Fitting a nanobody to 5-carboxymethyl-2-hydroxymuconate isomerase

How does a protein grip a surface that is both oily and acidic? This site on 5-carboxymethyl-2-hydroxymuconate isomerase from Roseobacteraceae mixes nonpolar helix and loop residues with carboxylates. A binder must cover the former while compensating the latter for any water it displaces.

Target: MPHVVIEYAEAHLGEPAITALMQAAYEVCATSGVMQPEDVKVRAIPLRHLLLQGGAESFVHITLSLLAGRTPEQKEGHAIALRTRLTADFPDIDALSIDIRDMDPAAYKNAFGSGERGDRVLV

Starting nanobody: QVQLQESGGGLVQAGGSLRLSCAASGNPISTSFNGWYRQAPGKEREFVAAIFASGGTYYADSVKGRFTISRDNAKNTVYLQMNSLKPEDTAVYYCASKFDRYWGQGTQVTVSS

Predicted starting complex, target first:
């Protein structure tokens, strides 16, 4: 159910940086204890047009959407964990931000193809 | 303010080895994404290898297992060890730092058959 969406400056972060960034974000999510590793979905959206201040060029914004039910402290702790890992791996990203959002269980539904997750039920 | 200087290119026979160096000044390489790129005549510049501030590495599929990126933080220098060279590795090799913000002038690598 967790969706990790990474918006990034296409002109300034190339394929190697975004590939490593996606993997790092996945690893933080997968080891968090607040979501199942097999449910984490990571994707990156290249941004061709940005207006940033102060000469900033490299930009990364991460939105993690997950089903409601975590406390504010759990969400803050996870946002800090992502920030900590990414600033250690990529201290030269000019603008990095992370936001965690709740999804309403009544409004979010998914389905899996046969055999992808074995014994899955629809949620 | 950041300056990058490549060295170590030259002519080598197929199957041979070369080590490229990228000496940096004006910024510690230990806090930057550093990469090697190459451009063959008439082709677009392509990614070869990167070393992240964390020390993690990443390689283009075409060079995996043959090339190794490394660094010496005390010398502020990034290296590219190129083994099992092929004629298709012939290109001008460039180093870059802080993603694509700073570039060296390039060093020619020519692999003869």
């Amino acid at each position: 159910m967790p969706h990790v969406v990474i918006e990034y400056a296409e002109a300034h972060l190339g394929e190697p940086a975004i590939t490593a960034l996606m993997q790092a974000a996945y690893e933080v999510c997968a080891t968090s204890g607040v979501m199942q590793p097999e449910d984490v979905k990571v994707r990156a959206i290249p941004l061709r047009h940005l207006l940033l201040q102060g000469g900033a060029e490299s930009f990364v914004h991460i939105t993690l959407s997950l089903l409601a039910g975590r406390t504010p402290e759990q969400k803050e702790g996870h946002a800090i964990a992502l920030r900590t890992r990414l600033t250690a791996d990529f201290p030269d990203i000019d603008a990095l931000s992370i936001d965690i959002r709740d999804m309403d269980p009544a409004a979010y539904k998914n389905a899996f193809g046969s055999g992808e997750r074995g014994d899955r039920v629809l949620v | 303010q950041v300056q990058l200087q490549e060295s170590g290119g030259g002519l080598v026979q197929a199957g041979g080895s070369l080590r490229l160096s990228c000496a940096a000044s004006g910024n510690p390489i230990s806090t930057s994404f550093n990469g090697w790129y190459r451009q063959a005549p008439g082709k677009e510049r392509e990614f070869v290898a990167a070393i992240f501030a964390s020390g993690g590495t990443y390689y283009a599929d075409s060079v995996k297992g043959r090339f190794t990126i490394s660094r010496d933080n005390a010398k502020n220098t990034v290296y590219l060890q190129m083994n099992s060279l092929k004629p298709e590795d012939t290109a001008v090799y460039y180093c870059a730092s802080k993603f694509d913000r700073y570039w060296g002038q390039g060093t020619q690598v020519t692999v003869s058959s």

Every structure here, and every gain, loss or tie, is a computed estimate rather than a measurement. Numbering runs sequentially along each chain, without an antibody scheme. Each variant edits the nanobody and is compared with the baseline, the best design so far.

What does F52I/A53Y/R101M do? In CDR2, F52 rests on target P16, A20 and F90, and A53 on target P91; in CDR3, R101 pairs with target E57.

Prediction: The effect is strongly negative, and no reliable pose emerges. Losing a ring, crowding a small position and removing a charge could each contribute.

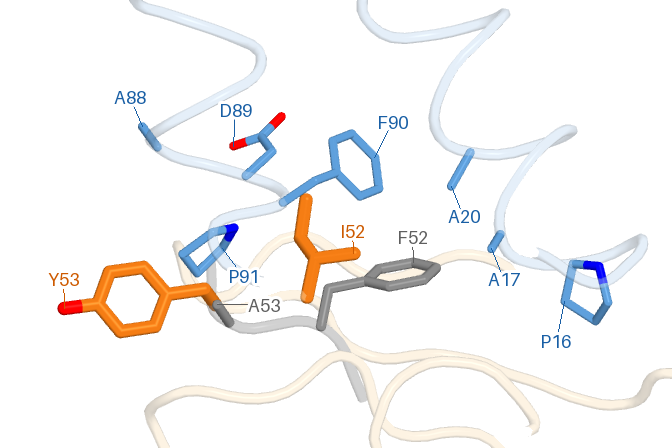
F52I and A53Y near target P16, A20, F90 and P91, with old side chains gray, new ones orange and the target blue. Each close-up shows one of several predicted models, with close polar atoms joined by dashes; the text follows the consensus of the predictions, so the two can differ.

How about S32T/F33R/F99L? In CDR1, S32 grazes target D92, while F33 covers target P16 and A17 and makes a backbone hydrogen bond to D92. CDR3's F99 lies against target L13, A17, S58, F90, D92 and I93.

Prediction: This is expected to hurt greatly, leaving the placement uncertain. Removing two aromatic rings may strip the nonpolar patch of its cover.

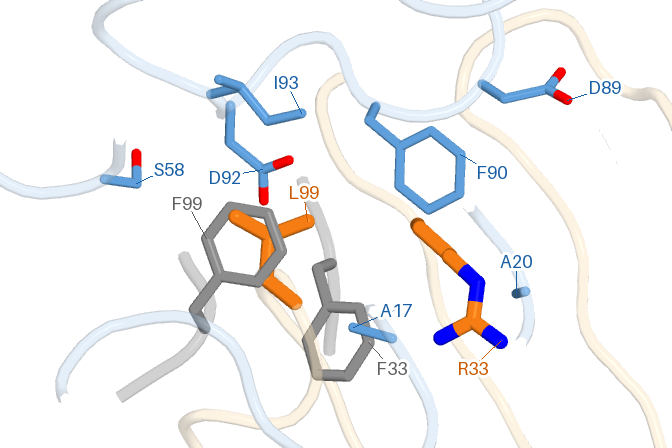
F99L and F33R near target A17, F90, D92 and I93.

Next, what of S32D/Y58P? S32 sits at the edge of target D92, and CDR2's Y58 leans on target P16 and T19.

Prediction: Binding is predicted to weaken sharply, with no dependable pose. Aspartate may repel target D92, and proline may distort the binder's backbone.

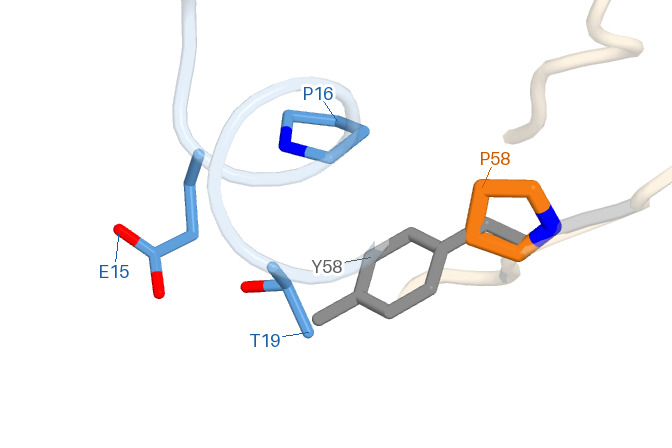
Y58P, laid onto the earlier pose, near target E15, P16 and T19.

What follows from S54A/F99Y? CDR2's S54 touches target D89, and F99 spans the patch around target L13 and I93.

Prediction: The effect is positive, and both edits enter the baseline. A54 still touches target D89. Y99 keeps most of the packing, loses target F90 and hydrogen-bonds to D92, while binder K98 gains a salt bridge to target D94. Tyrosine plausibly suits a border between oil and acid, although neither edit is tested alone.

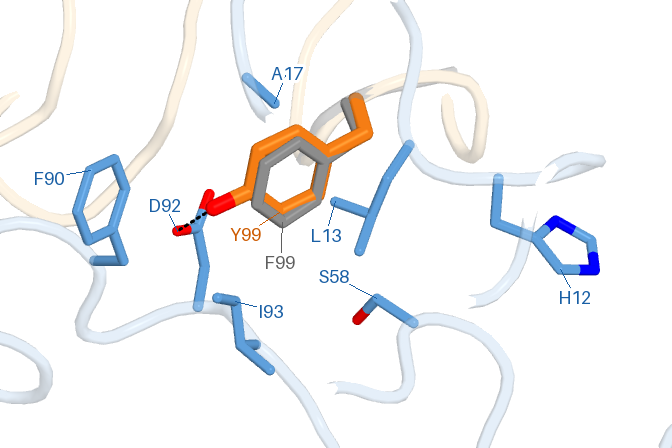
F99Y near target L13, A17, D92 and I93.

Where does F33Y/Y99L/D100K lead? F33 has its backbone bond to target D92, Y99 packs and bonds at the patch, and CDR3's D100 hydrogen-bonds to target H12 near the like-charged E57.

Prediction: The predicted effect is heavily negative, and the model cannot place the binder confidently. Leucine lacks Y99's ring and hydroxyl, a possible cause among three changes.

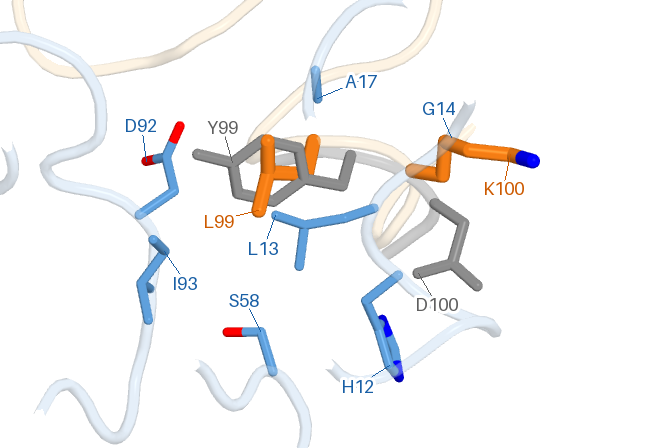
Y99L and D100K near target H12, L13, D92 and I93.

And F33L/Y58F? F33 bonds to target D92 through backbone, and Y58 meets target P16 and T19.

Prediction: A large weakening is predicted, without a trustworthy pose. The contacts do not explain it, though the ring at 33 may support the binder's own loops.

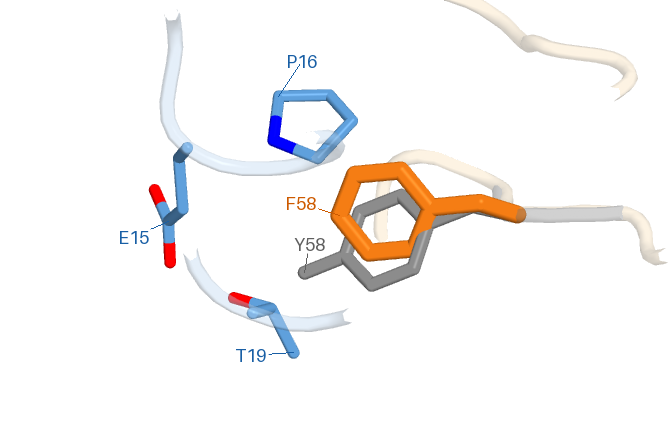
Y58F, laid onto the earlier pose, near target E15, P16 and T19.

What happens with D100T/R101Q? D100 bonds to target H12, and R101 forms a salt bridge with target E57.

Prediction: These edits are expected to hurt badly. T100 bonds instead to the backbone of target A11, Q101 hydrogen-bonds to target E57, and binder F52 leaves target P16. Losing the H12 contact and the salt bridge together may be the cost.

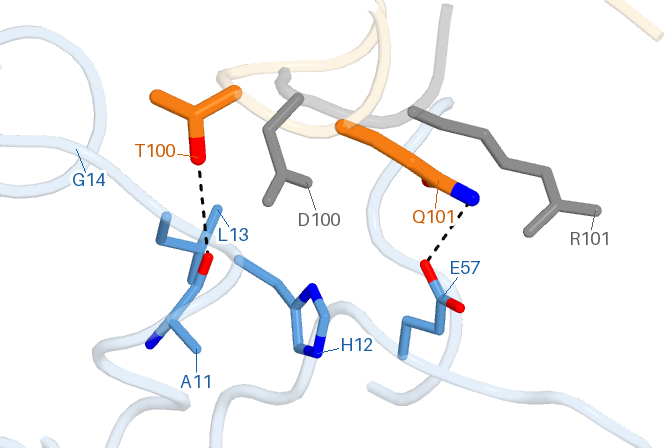
D100T and R101Q near target A11, H12 and E57.

How does A54S/Y99L/D100N fare? A54 touches target D89, Y99 covers target L13, A17 and I93 and bonds to D92, and D100 engages target H12.

Prediction: Predicted binding falls steeply, and no convincing pose remains. Every variant so far with leucine at 99 has fared this way, which casts suspicion on it without isolating it.

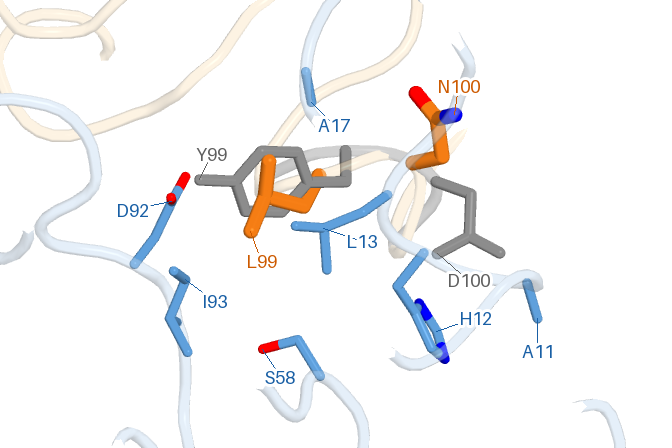
Y99L and D100N near target H12, L13, D92 and I93.

What about F33W/R101G? F33 contributes the backbone bond to target D92, and R101 the charge pair with target E57.

Prediction: The effect is very negative, with the pose unresolved. Tryptophan may be too bulky, or glycine may loosen CDR3 while giving up the salt bridge.

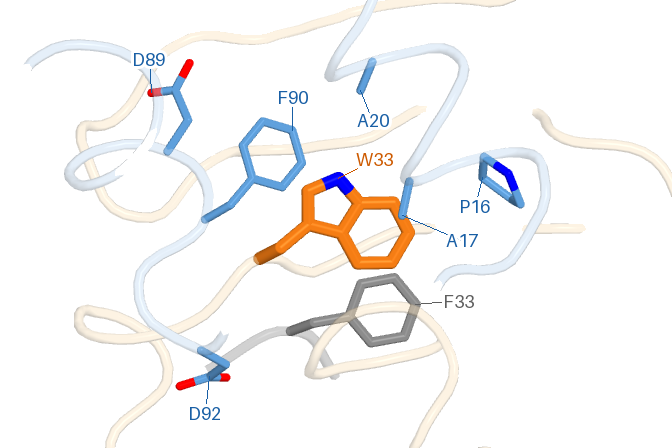
F33W near target P16, A17, F90 and D92.

What comes of G56L/D100R? CDR2's G56 has no steady partner, while D100 touches target H12 close to E57.

Prediction: The pair is predicted to strengthen binding and joins the baseline. L56 brushes target A20. R100 packs against target H12, bonds with it backbone to backbone, and bonds to the backbone of A11; binder R101 adds a salt bridge to target D94. Relief of repulsion near the acids is a likely reason, though L56 may share the credit.

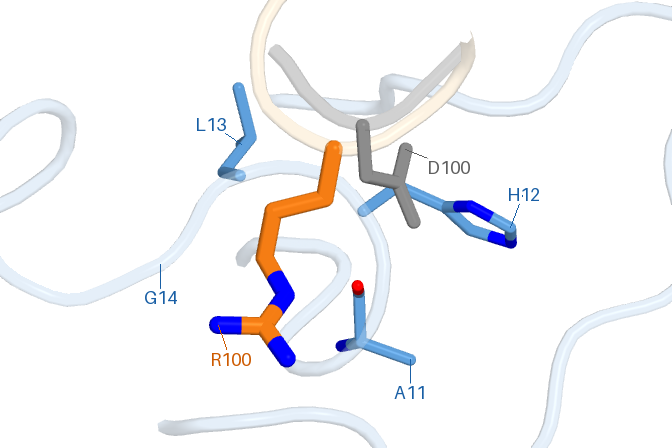
D100R near target A11, H12, L13 and G14.

What would F52Q/Y99P do? F52 now covers target P16, A17, A20 and F90; Y99 covers target L13, A17 and I93 and bonds to D92.

Prediction: The expected harm is severe, and no pose is credible. Both rings leave the nonpolar patch, and proline may also bend CDR3.

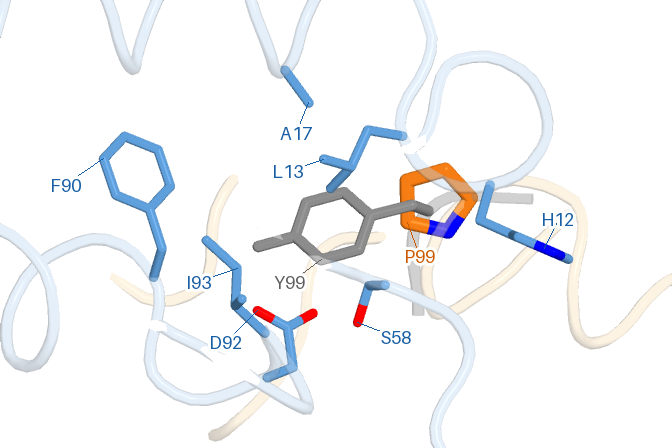
Y99P, laid onto the earlier pose, near target L13, A17, D92 and I93.

How does T31Q/R101Q compare? CDR1's T31 skims target P91 and D92, and R101 bridges target E57 and D94.

Prediction: The predicted effect is about neutral, so the baseline stays. Q31 remains peripheral, and Q101 lies against target E57 without either salt bridge. Those bridges seem dispensable here, perhaps because R100 now supplies positive charge nearby.

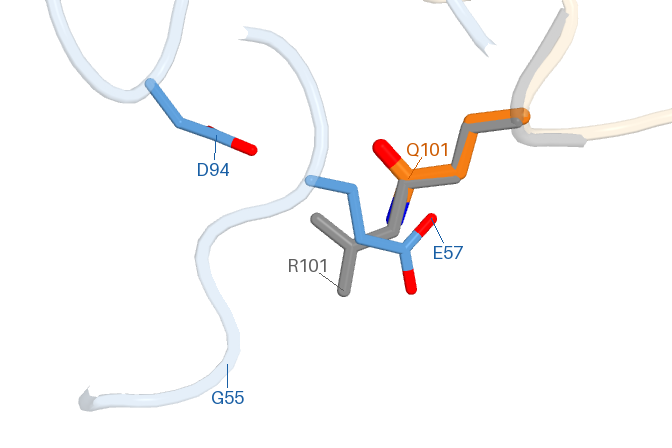
R101Q near target G55, E57 and D94.

What of F33Y/T57I/Y58V? F33 holds its backbone bond to target D92, CDR2's T57 has no lasting contact, and Y58 rests on target P16 and T19.

Prediction: The trio is expected to help and becomes the baseline. Y33 keeps the bond, I57 makes no steady contact, and V58 only grazes target P16. These contacts do not explain the gain; the β-branched residues might stabilize the binder's strand. Evidently F33Y, seen earlier in a losing variant, can be accommodated.

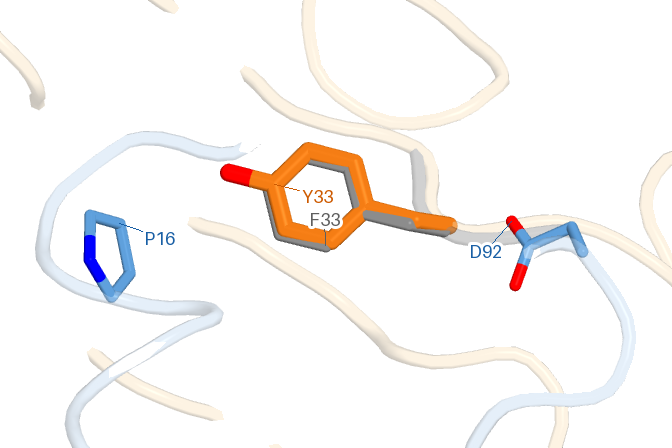
F33Y near target P16 and D92.

Where does K98R/R101H leave us? CDR3's K98 lies against target D92 and pairs with D94, while R101 bridges target E57 and D94.

Prediction: The effect is negative. R98 keeps the D94 bridge but loses D92, and H101 trades its bridges for a hydrogen bond to target E57. Since glutamine at 101 was tolerated, the poorer fit may lie with R98 or with histidine's shape.

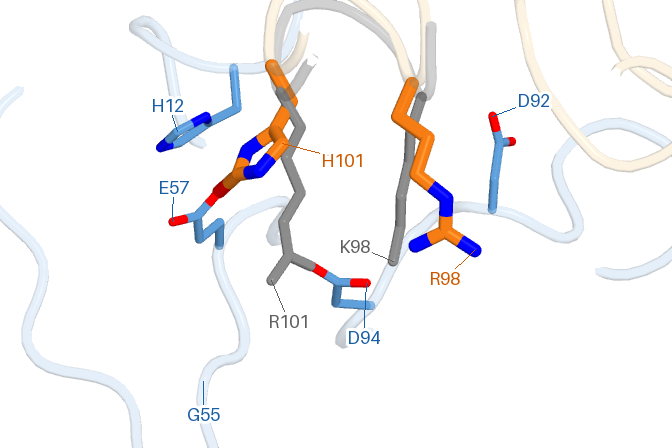
K98R and R101H near target E57, D92 and D94.

What does F52W/A54E/V58L bring? F52 sits on target A17, A20 and F90, A54 is just within reach of target A88 and D89, and V58 brushes target P16.

Prediction: Binding is predicted to weaken drastically, with no secure pose. Tryptophan may overfill the space, and glutamate may repel target D89.

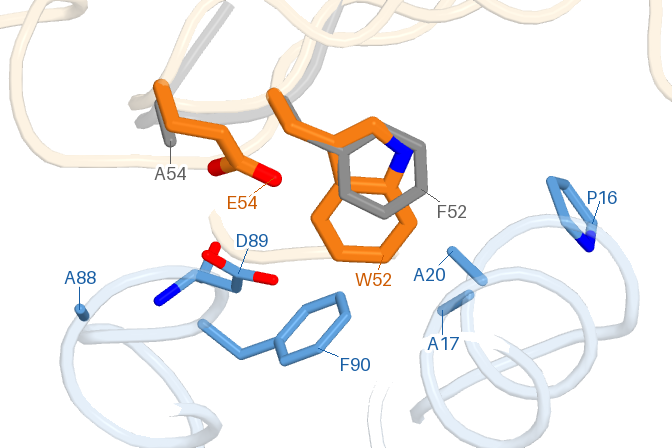
F52W and A54E, laid onto the earlier pose, near target A20, A88, D89 and F90.

And what about L56Y/Y99F? L56 lightly touches target A20, and Y99 packs against target L13, A17, D92 and I93, hydrogen-bonding to D92.

Prediction: This is expected to hurt. Y56 settles against target A20, and F99 keeps the packing but loses the hydrogen bond. That fits the earlier gain with tyrosine at 99, although Y56 could also be responsible.

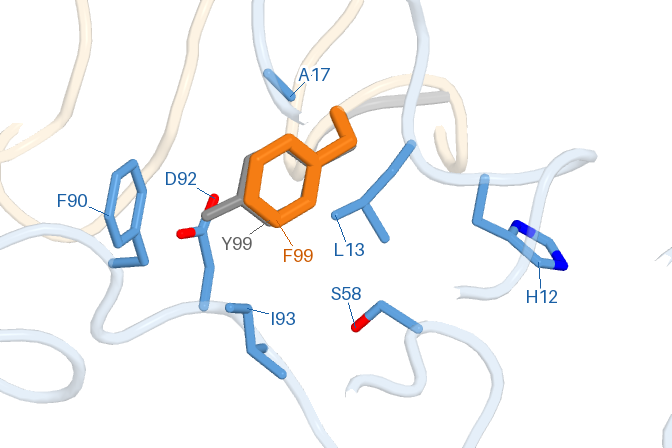
Y99F near target L13, A17, D92 and I93.

The best design overall carries F33Y/S54A/G56L/T57I/Y58V/D100R/F99Y. It is predicted to bind far better than the start, with a confidently modelled interface.

Final nanobody: QVQLQESGGGLVQAGGSLRLSCAASGNPISTSYNGWYRQAPGKEREFVAAIFAAGLIVYADSVKGRFTISRDNAKNTVYLQMNSLKPEDTAVYYCASKYRRYWGQGTQVTVSS

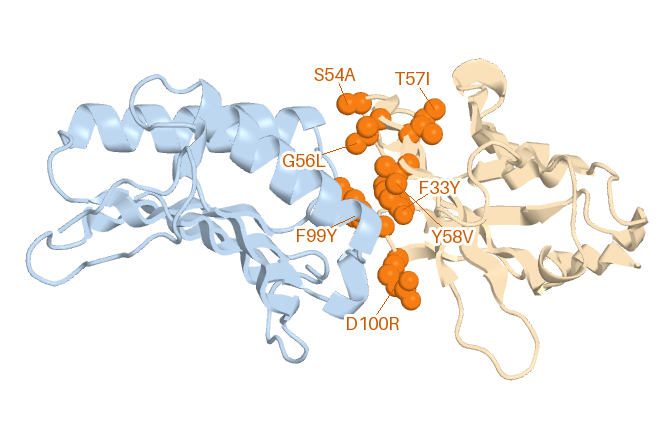
The final complex, with the target pale blue, the binder pale orange and side chains that differ from the start as orange spheres.

So what does this target want? The predictions favor aromatic cover for its nonpolar patch: binder F52 on target A17, A20 and F90, framework F47 on target P16, and Y99 on target L13, A17 and I93, with a hydrogen bond to D92. Binder position 33 suits tyrosine or phenylalanine and keeps a backbone bond to target D92. Small alanines at 53 and 54 fit beside target P91 and D89.

Along the acidic rim, the predictions favor positive charge: binder K98 at target D94, R100 beside target H12, and R101 at target E57 and D94, though glutamine can stand in at 101 in a design carrying R100. They disfavor variants that replace F52, remove the ring at 99, add acids near target D89 or D92, or put proline at 58 or 99. Because the edits come in groups, each of these single-position preferences remains an inference.